A binder for this site on a peptidyl-prolyl cis-trans isomerase from leotiomyceta has to meet two kinds of chemistry at once. One part of the surface offers alanine, leucine and methionine side chains amid exposed backbone, while the neighbouring loops are rich in carboxylates. Covering nonpolar groups is generally favorable, but any polar group stripped of water needs a new partner.

The target sequence is: MPPKGKGGDKDKSKAKDAGEAKGGKTKGAQSINVRHVLCEKHAKKEEALAKLNAGSKFDEVAREFSEDKARQGGSLGWKTKGALMPEFEAVAFELAASTTNSPKWGECKTSEGYHIIMVEGRR

The starting binder, a 68-residue miniprotein, is: LSAAERREARRLLRILDEDIEYYRGNPDSEEYQRAVEMRDRIRRTGRTSYFSDRSIRKLEERARARAQ

In silico complex, binder last:
């Protein structure tokens, strides 16, 4: 599913015409410091969500459940637009920064499976 | 891209080419279609950052099984 060159990520800007809508500050961010929990099966992702909703720390849930970067607590590091799947970017670049102890997350599905995503930094 | 990232891309492309050749008689297989998708994305972007540890591990397991 290569959305390259066809602008596959722009429609997830949601809603309005971009730029002025929501939280104009996200417009200035060109990179995000991102973590995710990736699960191929939906039921496993639901278990991970249940842990997050019960108050478990995001990095701990990632170590237990994630099928990507589990030993790094799900950390992908700093990523620019273009470095991640469009469906992932559409969610991730709209998230407010948060911490693993008090995470704010979003969800998406990609060809890799089900993602739970948080952002720790923006720049 | 760093030298390490370029080396990893070359490594994965070699494995993906083997998968594609191995499964070419069954182009509807998940293995064939996924290998083509992954190869095309690396060729287009130069990056392997799109692929999870699970996806890479599955690819490596198939390569190891062929070597037996």
């Amino acid at each position: 599913m290569p959305p390259k060159g066809k602008g596959g990520d722009k429609d997830k800007s949601k809603a309005k015409d971009a730029g002025e809508a929501k939280g104009g500050k996200t417009k200035g961010a060109q990179s995000i410091n991102v973590r995710h929990v990736l699960c191929e099966k939906h039921a496993k992702k639901e278990e991970a969500l249940a842990k997050l909703n019960a108050g478990s720390k995001f990095d701990e849930v990632a170590r237990e459940f994630s099928e990507d970067k589990a030993r790094q607590g799900g950390s992908l590091g700093w990523k620019t637009k273009g470095a991640l799947m469009p469906e992932f970017e559409a969610v991730a670049f709209e998230l407010a920064a948060s911490t693993t102890n008090s995470p704010k997350w979003g969800e998406c599905k990609t060809s890799e499976g089900y993602h739970i995503i948080m952002v720790e930094g923006r720049r | 891209l760093s030298a390490a990232e370029r080396r990893e891309a070359r490594r994965l492309l070699r494995i993906l080419d083997e998968d594609i050749e191995y499964y070419r008689g069954n182009p509807d297989s998940e293995e064939y279609q996924r290998a083509v998708e992954m190869r095309d994305r690396i060729r287009r972007t130069g990056r392997t950052s799109y692929f999870s540890d699970r996806s890479i591990r599955k690819l490596e397991e198939r390569a190891r099984a062929r070597a037996q």

All structures here, and whether each change helps or harms binding, are computed predictions that no measurement has confirmed.

In the starting model, binder Arg41 in helix 2 and loop residues Arg47, Ser49 and Tyr50 cover the target's Gly82 to Met85 stretch. Binder Arg34, Ser52 and the beginning of helix 3 face the charged loops. Each step alters the template, meaning the best design so far.

Arg41→Tyr/Ser49→Thr ranks lower than the starting design. Binder Arg41 rests against target Met85, whereas tyrosine instead hydrogen-bonds to the backbone of target Ala83. Binder Ser49 had its own bond to that backbone, but threonine only grazes target Lys79 and Ala83. Binder Ser52 and Arg54 also lose contacts, and either substitution could be responsible.

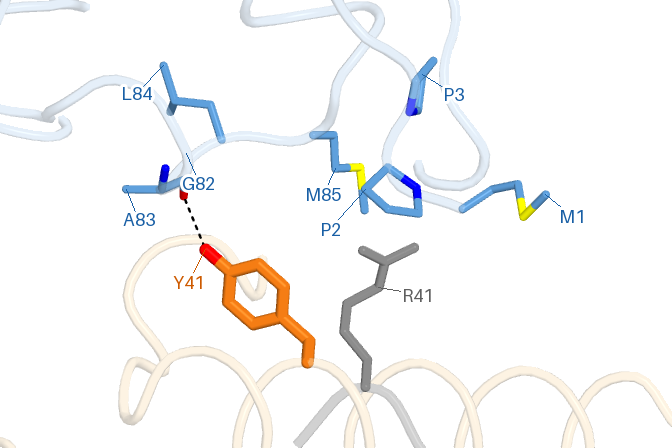
Arg41→Tyr, with the old side chain gray, the new one orange, and target residues, including Ala83 and Met85, blue. Throughout, dashed lines are the polar contacts of just the one model drawn; the text counts only contacts that most of the models share.

With Asp53→Ser, computed binding goes down sharply. In helix 3, the binder's aspartate forms a salt bridge with target Lys69 and hydrogen-bonds to its backbone, while the serine variant cannot be placed reliably. These interactions seem to outweigh the cost of lying near the like charge of target Asp68.

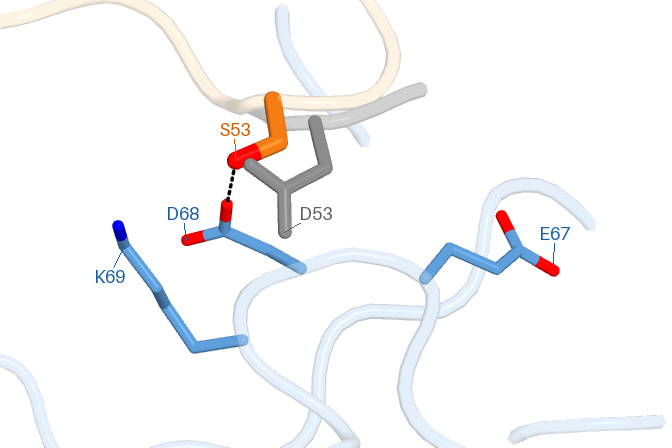
Asp53→Ser beside target Glu67, Asp68 and Lys69.

Ser55→Asp is predicted to destabilize the complex greatly. This helix 3 serine hydrogen-bonds to target Glu112, and no dependable arrangement emerges with aspartate. A likely reason is that a carboxylate repels the glutamate that the hydroxyl could satisfy.

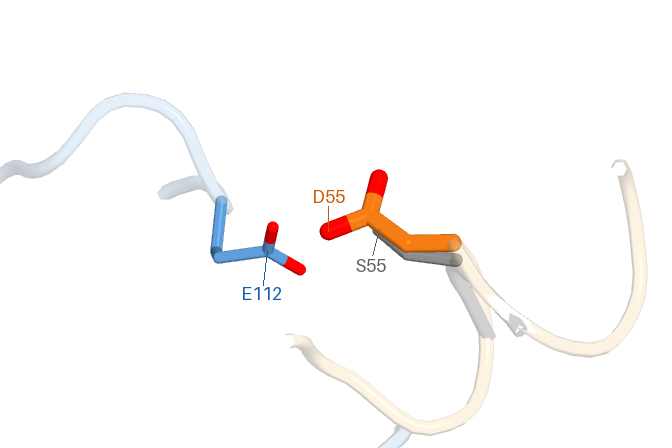
Ser55→Asp laid onto the earlier design's pose, near target Glu112.

Arg41→Phe/Arg44→Asn is far inferior by the score. Both positions are in helix 2, where Arg41 touches target Met85 and Arg44 has no lasting partner on the target. The variant's binding mode is uncertain, so contacts cannot tell us which substitution does the harm.

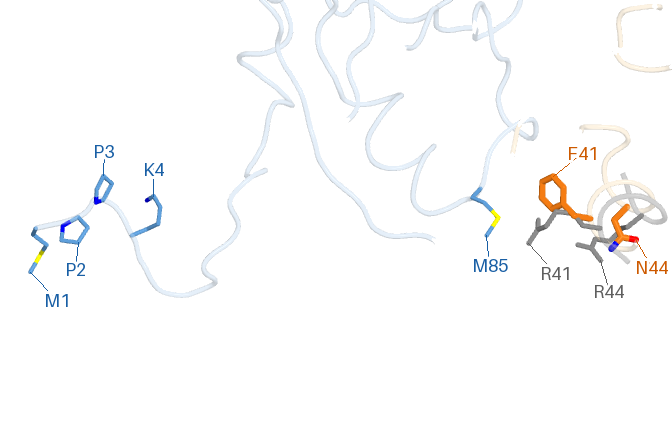
Arg41→Phe/Arg44→Asn with target Met85 and the target's Met1 to Lys4.

Arg41→Met ranks higher and becomes the template. Both side chains lie against target Met85, so the partner stays the same. Methionine plausibly offers the same flexible, nonpolar reach as the arginine stem without bringing a charge to a hydrophobic patch.

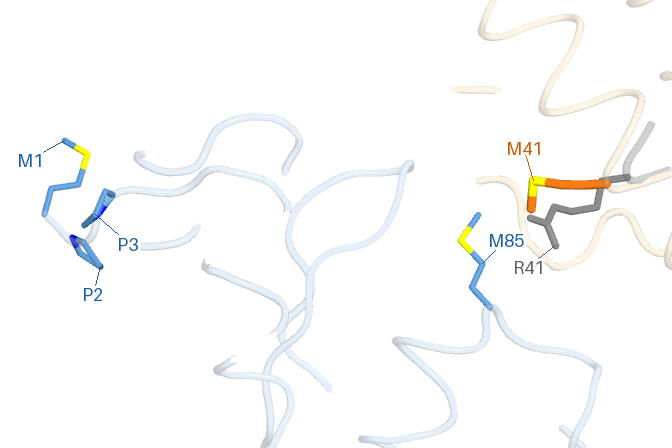
Arg41→Met with target Met85, Met1, Pro2 and Pro3.

The Arg47→Leu/Ser49→Val variant is expected to be a much weaker binder. In the template, these loop residues hydrogen-bond to the backbone of target Gly82 and Ala83, respectively. Neither new side chain can do so: leucine loses steady contact, and valine leans on target Leu84. The binder shifts, with its Tyr50 leaving target Gly82, Ala83 and Leu84 for Asp68 and Leu76. The lost polar contacts may have helped hold the loop in register.

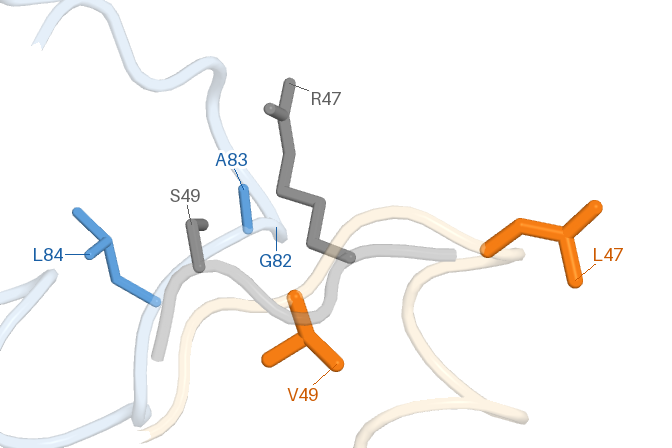
Arg47→Leu/Ser49→Val near target Gly82, Ala83 and Leu84, with the old binder laid onto the new pose.

Ser52→Asn sends computed binding down steeply. The binder's loop serine fits against target Asp68 and hydrogen-bonds to target Glu112 through both side chain and backbone. Asparagine is also polar, yet it yields no trustworthy model of the complex, perhaps because there is little room for a larger group.

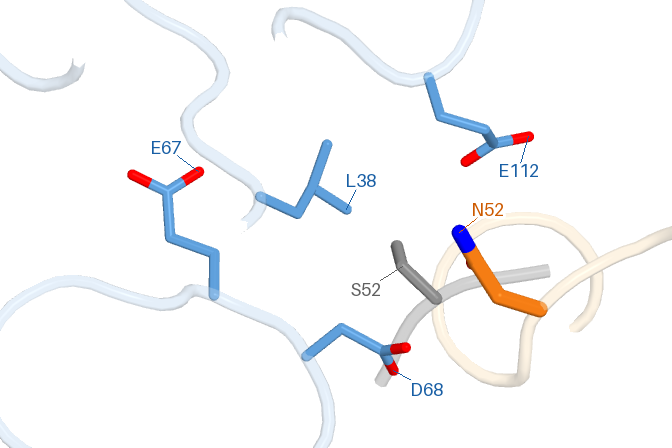
Ser52→Asn among target Leu38, Glu67, Asp68 and Glu112.

Arg47→Trp/Ser55→Arg ranks far lower. The step removes the side chains that hydrogen-bond to the backbone of target Gly82 and to target Glu112, and it leaves the binder's position unresolved. Arginine would complement the glutamate in charge, but added bulk at either site may prevent a fit.

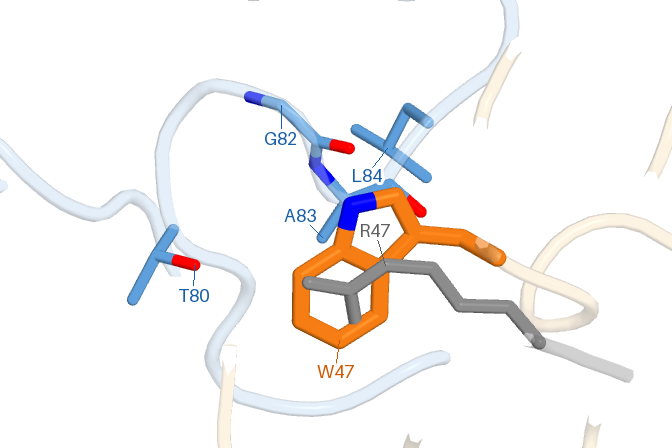
Arg47→Trp near target Thr80, Gly82, Ala83 and Leu84.

Arg34→Lys/Ala35→Gly is predicted to stabilize the complex, and both substitutions join Met41 in the template. In helix 2, lysine keeps the arginine's hydrogen bond to target Ser111 and its salt bridge with target Glu112. Binder position 35 has no steady target contact before or after. The contacts do not explain the gain, and neither substitution can be credited alone.

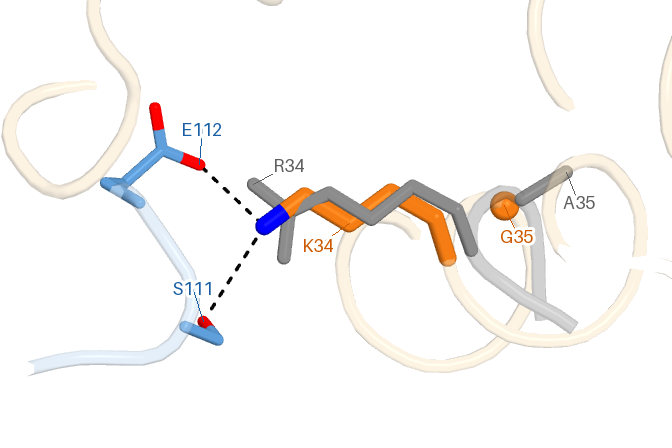
Arg34→Lys/Ala35→Gly with target Ser111 and Glu112.

Arg47→Leu on its own is inferior by the score. In this template the arginine rests on target Ala83, as does leucine, and binder Lys34 gains a hydrogen bond to the backbone of target Ser111. Nothing in these contacts accounts for the decline. It is milder than when Ser49→Val came along, which hints that valine added to that loss, although the templates differ.

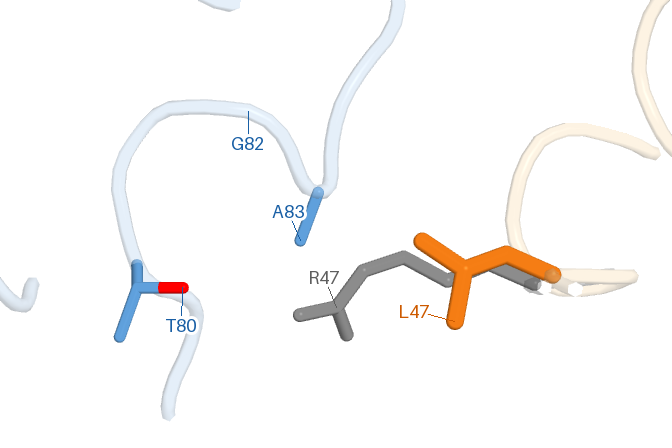
Arg47→Leu beside target Thr80, Gly82 and Ala83.

Computed binding goes down with Ile15→Leu. This helix 1 position makes no steady contact with the target in either form, yet binder Phe51 loses its packing against target Met85. A change of side-chain shape may be passed through the binder's fold to the interface.

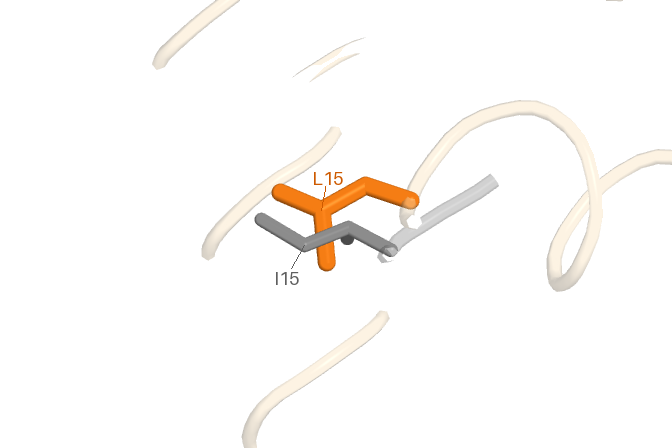
Ile15→Leu, with no target residue close enough to be drawn.

Glu37→Tyr/Phe51→Val ranks lower than the template. In helix 2, the glutamate's hydrogen bond to target Ser111 gives way to tyrosine packing on target Met85. In the loop, valine gives up the phenylalanine's contact with that methionine and only brushes target Glu112. Binder Arg54 gains a salt bridge with target Glu112, but binder Lys34 loses its bond to target Ser111. Depriving that serine of partners may be part of the cost.

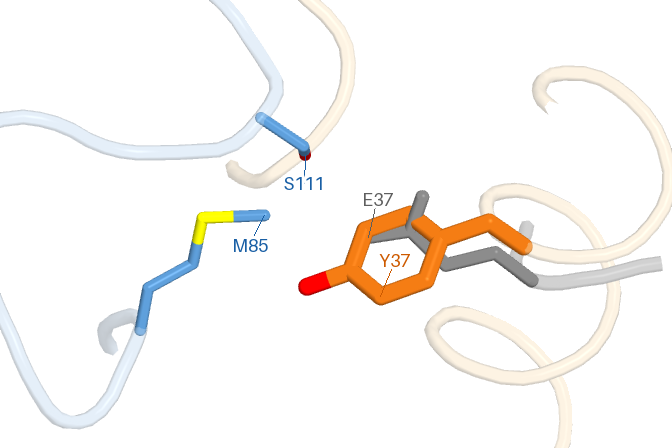
Glu37→Tyr with target Met85 and Ser111.

Tyr50→Ile is predicted to destabilize the complex severely. The binder's loop tyrosine spreads across target Ala83, Leu84 and Met85 and hydrogen-bonds to the backbone of target Gly82. With isoleucine, no convincing placement is found. Hydrophobicity alone appears insufficient where tyrosine supplies both a broad ring and a hydroxyl.

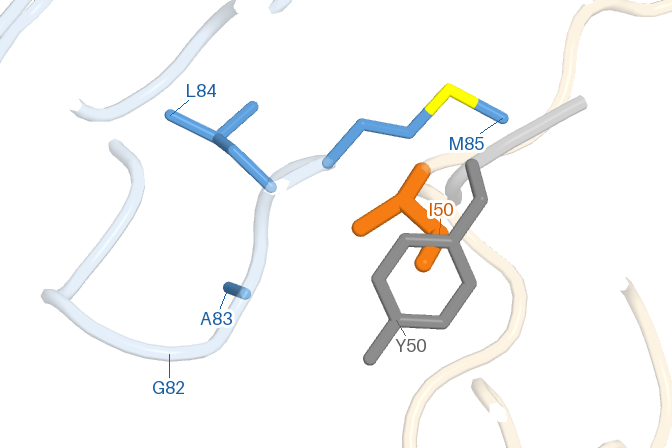
Tyr50→Ile against target Gly82, Ala83, Leu84 and Met85.

Gln33→Ala/Met41→Tyr is expected to give a far weaker binder. Position 33 in helix 2 has no regular target partner either way. Binder Tyr41 abandons the methionine's packing on target Met85 and bonds to the backbone of target Gly82 and Ala83, while binder Tyr50 loses its bond to Gly82. The tyrosines may be competing, so that a new hydrogen bond comes at the price of an established one.

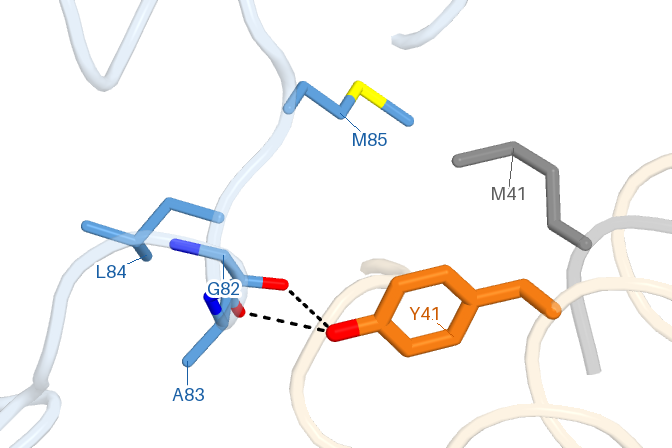
Met41→Tyr alongside target Gly82 to Met85.

For Phe51→Lys/Arg57→Tyr, computed binding falls a long way. Binder Phe51 lies on target Met85, whereas Arg57 in helix 3 has no persistent target contact. The variant's geometry is too uncertain to read. A charge beside the methionine could be unfavorable, but the tyrosine may also contribute.

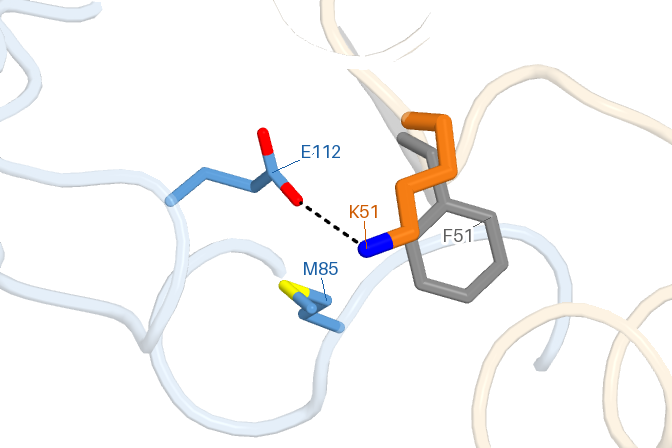
Phe51→Lys near target Met85 and Glu112.

Tyr50→Val/Arg54→Lys is greatly inferior by the score. Binder Arg54, in helix 3, forms salt bridges with target Glu40 and Glu67 and hydrogen-bonds to the backbone of target Glu112. Lysine keeps the charge but lacks the branched hydrogen-bond donors, and the variant has no well-defined bound position. Since replacing Tyr50 alone with a similar aliphatic residue is already very damaging, this step does not establish the cost of lysine.

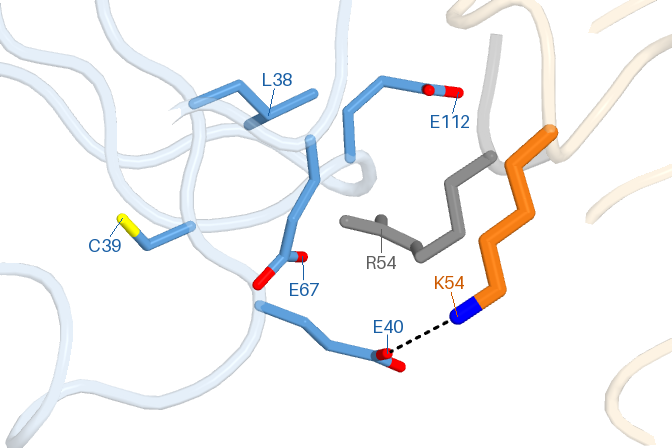
Arg54→Lys among target Leu38, Cys39, Glu40, Glu67 and Glu112.

With Arg47→Leu/Phe51→Leu, computed binding goes up, and both substitutions enter the template. Binder Leu47 keeps the contact with target Ala83. Binder Leu51 leaves target Met85 and only skims target Glu112, while binder Met38 now settles against Met85. Binder Lys34 gains packing on target Ser111 and Glu112 but loses its bond to Ser111, and binder Ser52 loses its backbone bond to Glu112.

Because Arg47→Leu alone ranks lower on the same template, the gain points to Phe51→Leu, at least in the presence of Leu47. The smaller side chain may let helix 2 fit more closely against the target.

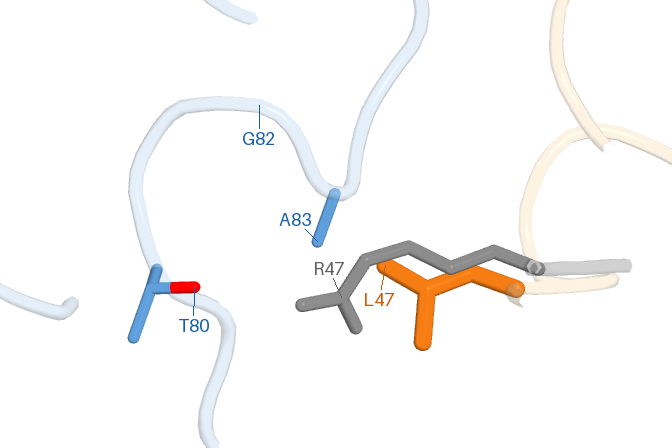
Arg47→Leu with target Thr80, Gly82 and Ala83.

Ser52→Arg ranks much lower. The binder's serine still nestles against target Asp68 and hydrogen-bonds to target Glu112, whereas the arginine variant cannot be positioned with confidence. As with asparagine, size is the likely obstacle, even though a positive charge should suit these acidic surroundings.

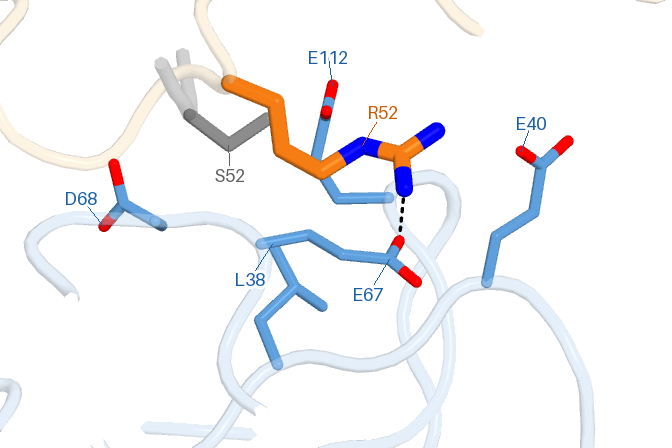
Ser52→Arg among target Leu38, Glu40, Glu67, Asp68 and Glu112.

The best design overall carries Arg34→Lys/Ala35→Gly/Arg41→Met/Arg47→Leu/Phe51→Leu. It ranks far higher than the start, and its interface is predicted with confidence.

Its sequence is: LSAAERREARRLLRILDEDIEYYRGNPDSEEYQKGVEMRDMIRRTGLTSYLSDRSIRKLEERARARAQ

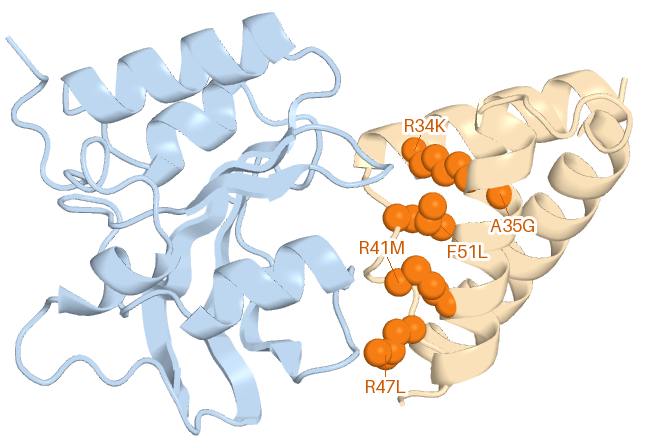
The whole final complex, with the target pale blue, the binder pale orange, and side chains that differ from the start as orange spheres.

Over the target's Gly82 to Met85 stretch, the predictions favor nonpolar packing combined with hydrogen bonds to exposed backbone. Binder Tyr50 provides both, and Ser49 adds a hydroxyl for the backbone of target Ala83. Flexible methionines at binder positions 38 and 41 cover target Met85. Leucine at binder position 51 is favored together with Leu47, which brings no benefit by itself.

At the charged loops, the predictions favor small hydroxyl side chains at binder positions 52 and 55, both directed at target Glu112, and aspartate at position 53 for target Lys69. Around these, binder Lys34, Arg54 and Lys58 pair with the target's glutamates, and binder Glu37 bonds to target Ser111, although their individual contributions are not isolated.

The changes to avoid in the binder are enlarging Ser52, putting a carboxylate at position 55, trading Asp53 for serine, and replacing Tyr50 with a branched aliphatic residue. Aromatic residues at position 41 and branched ones at position 49 also deserve caution, though they are seen only in paired substitutions. Across this site, the predictions suggest that a matching charge or an extra hydrogen bond is worth having only if the side chain fits and leaves the central contacts in place.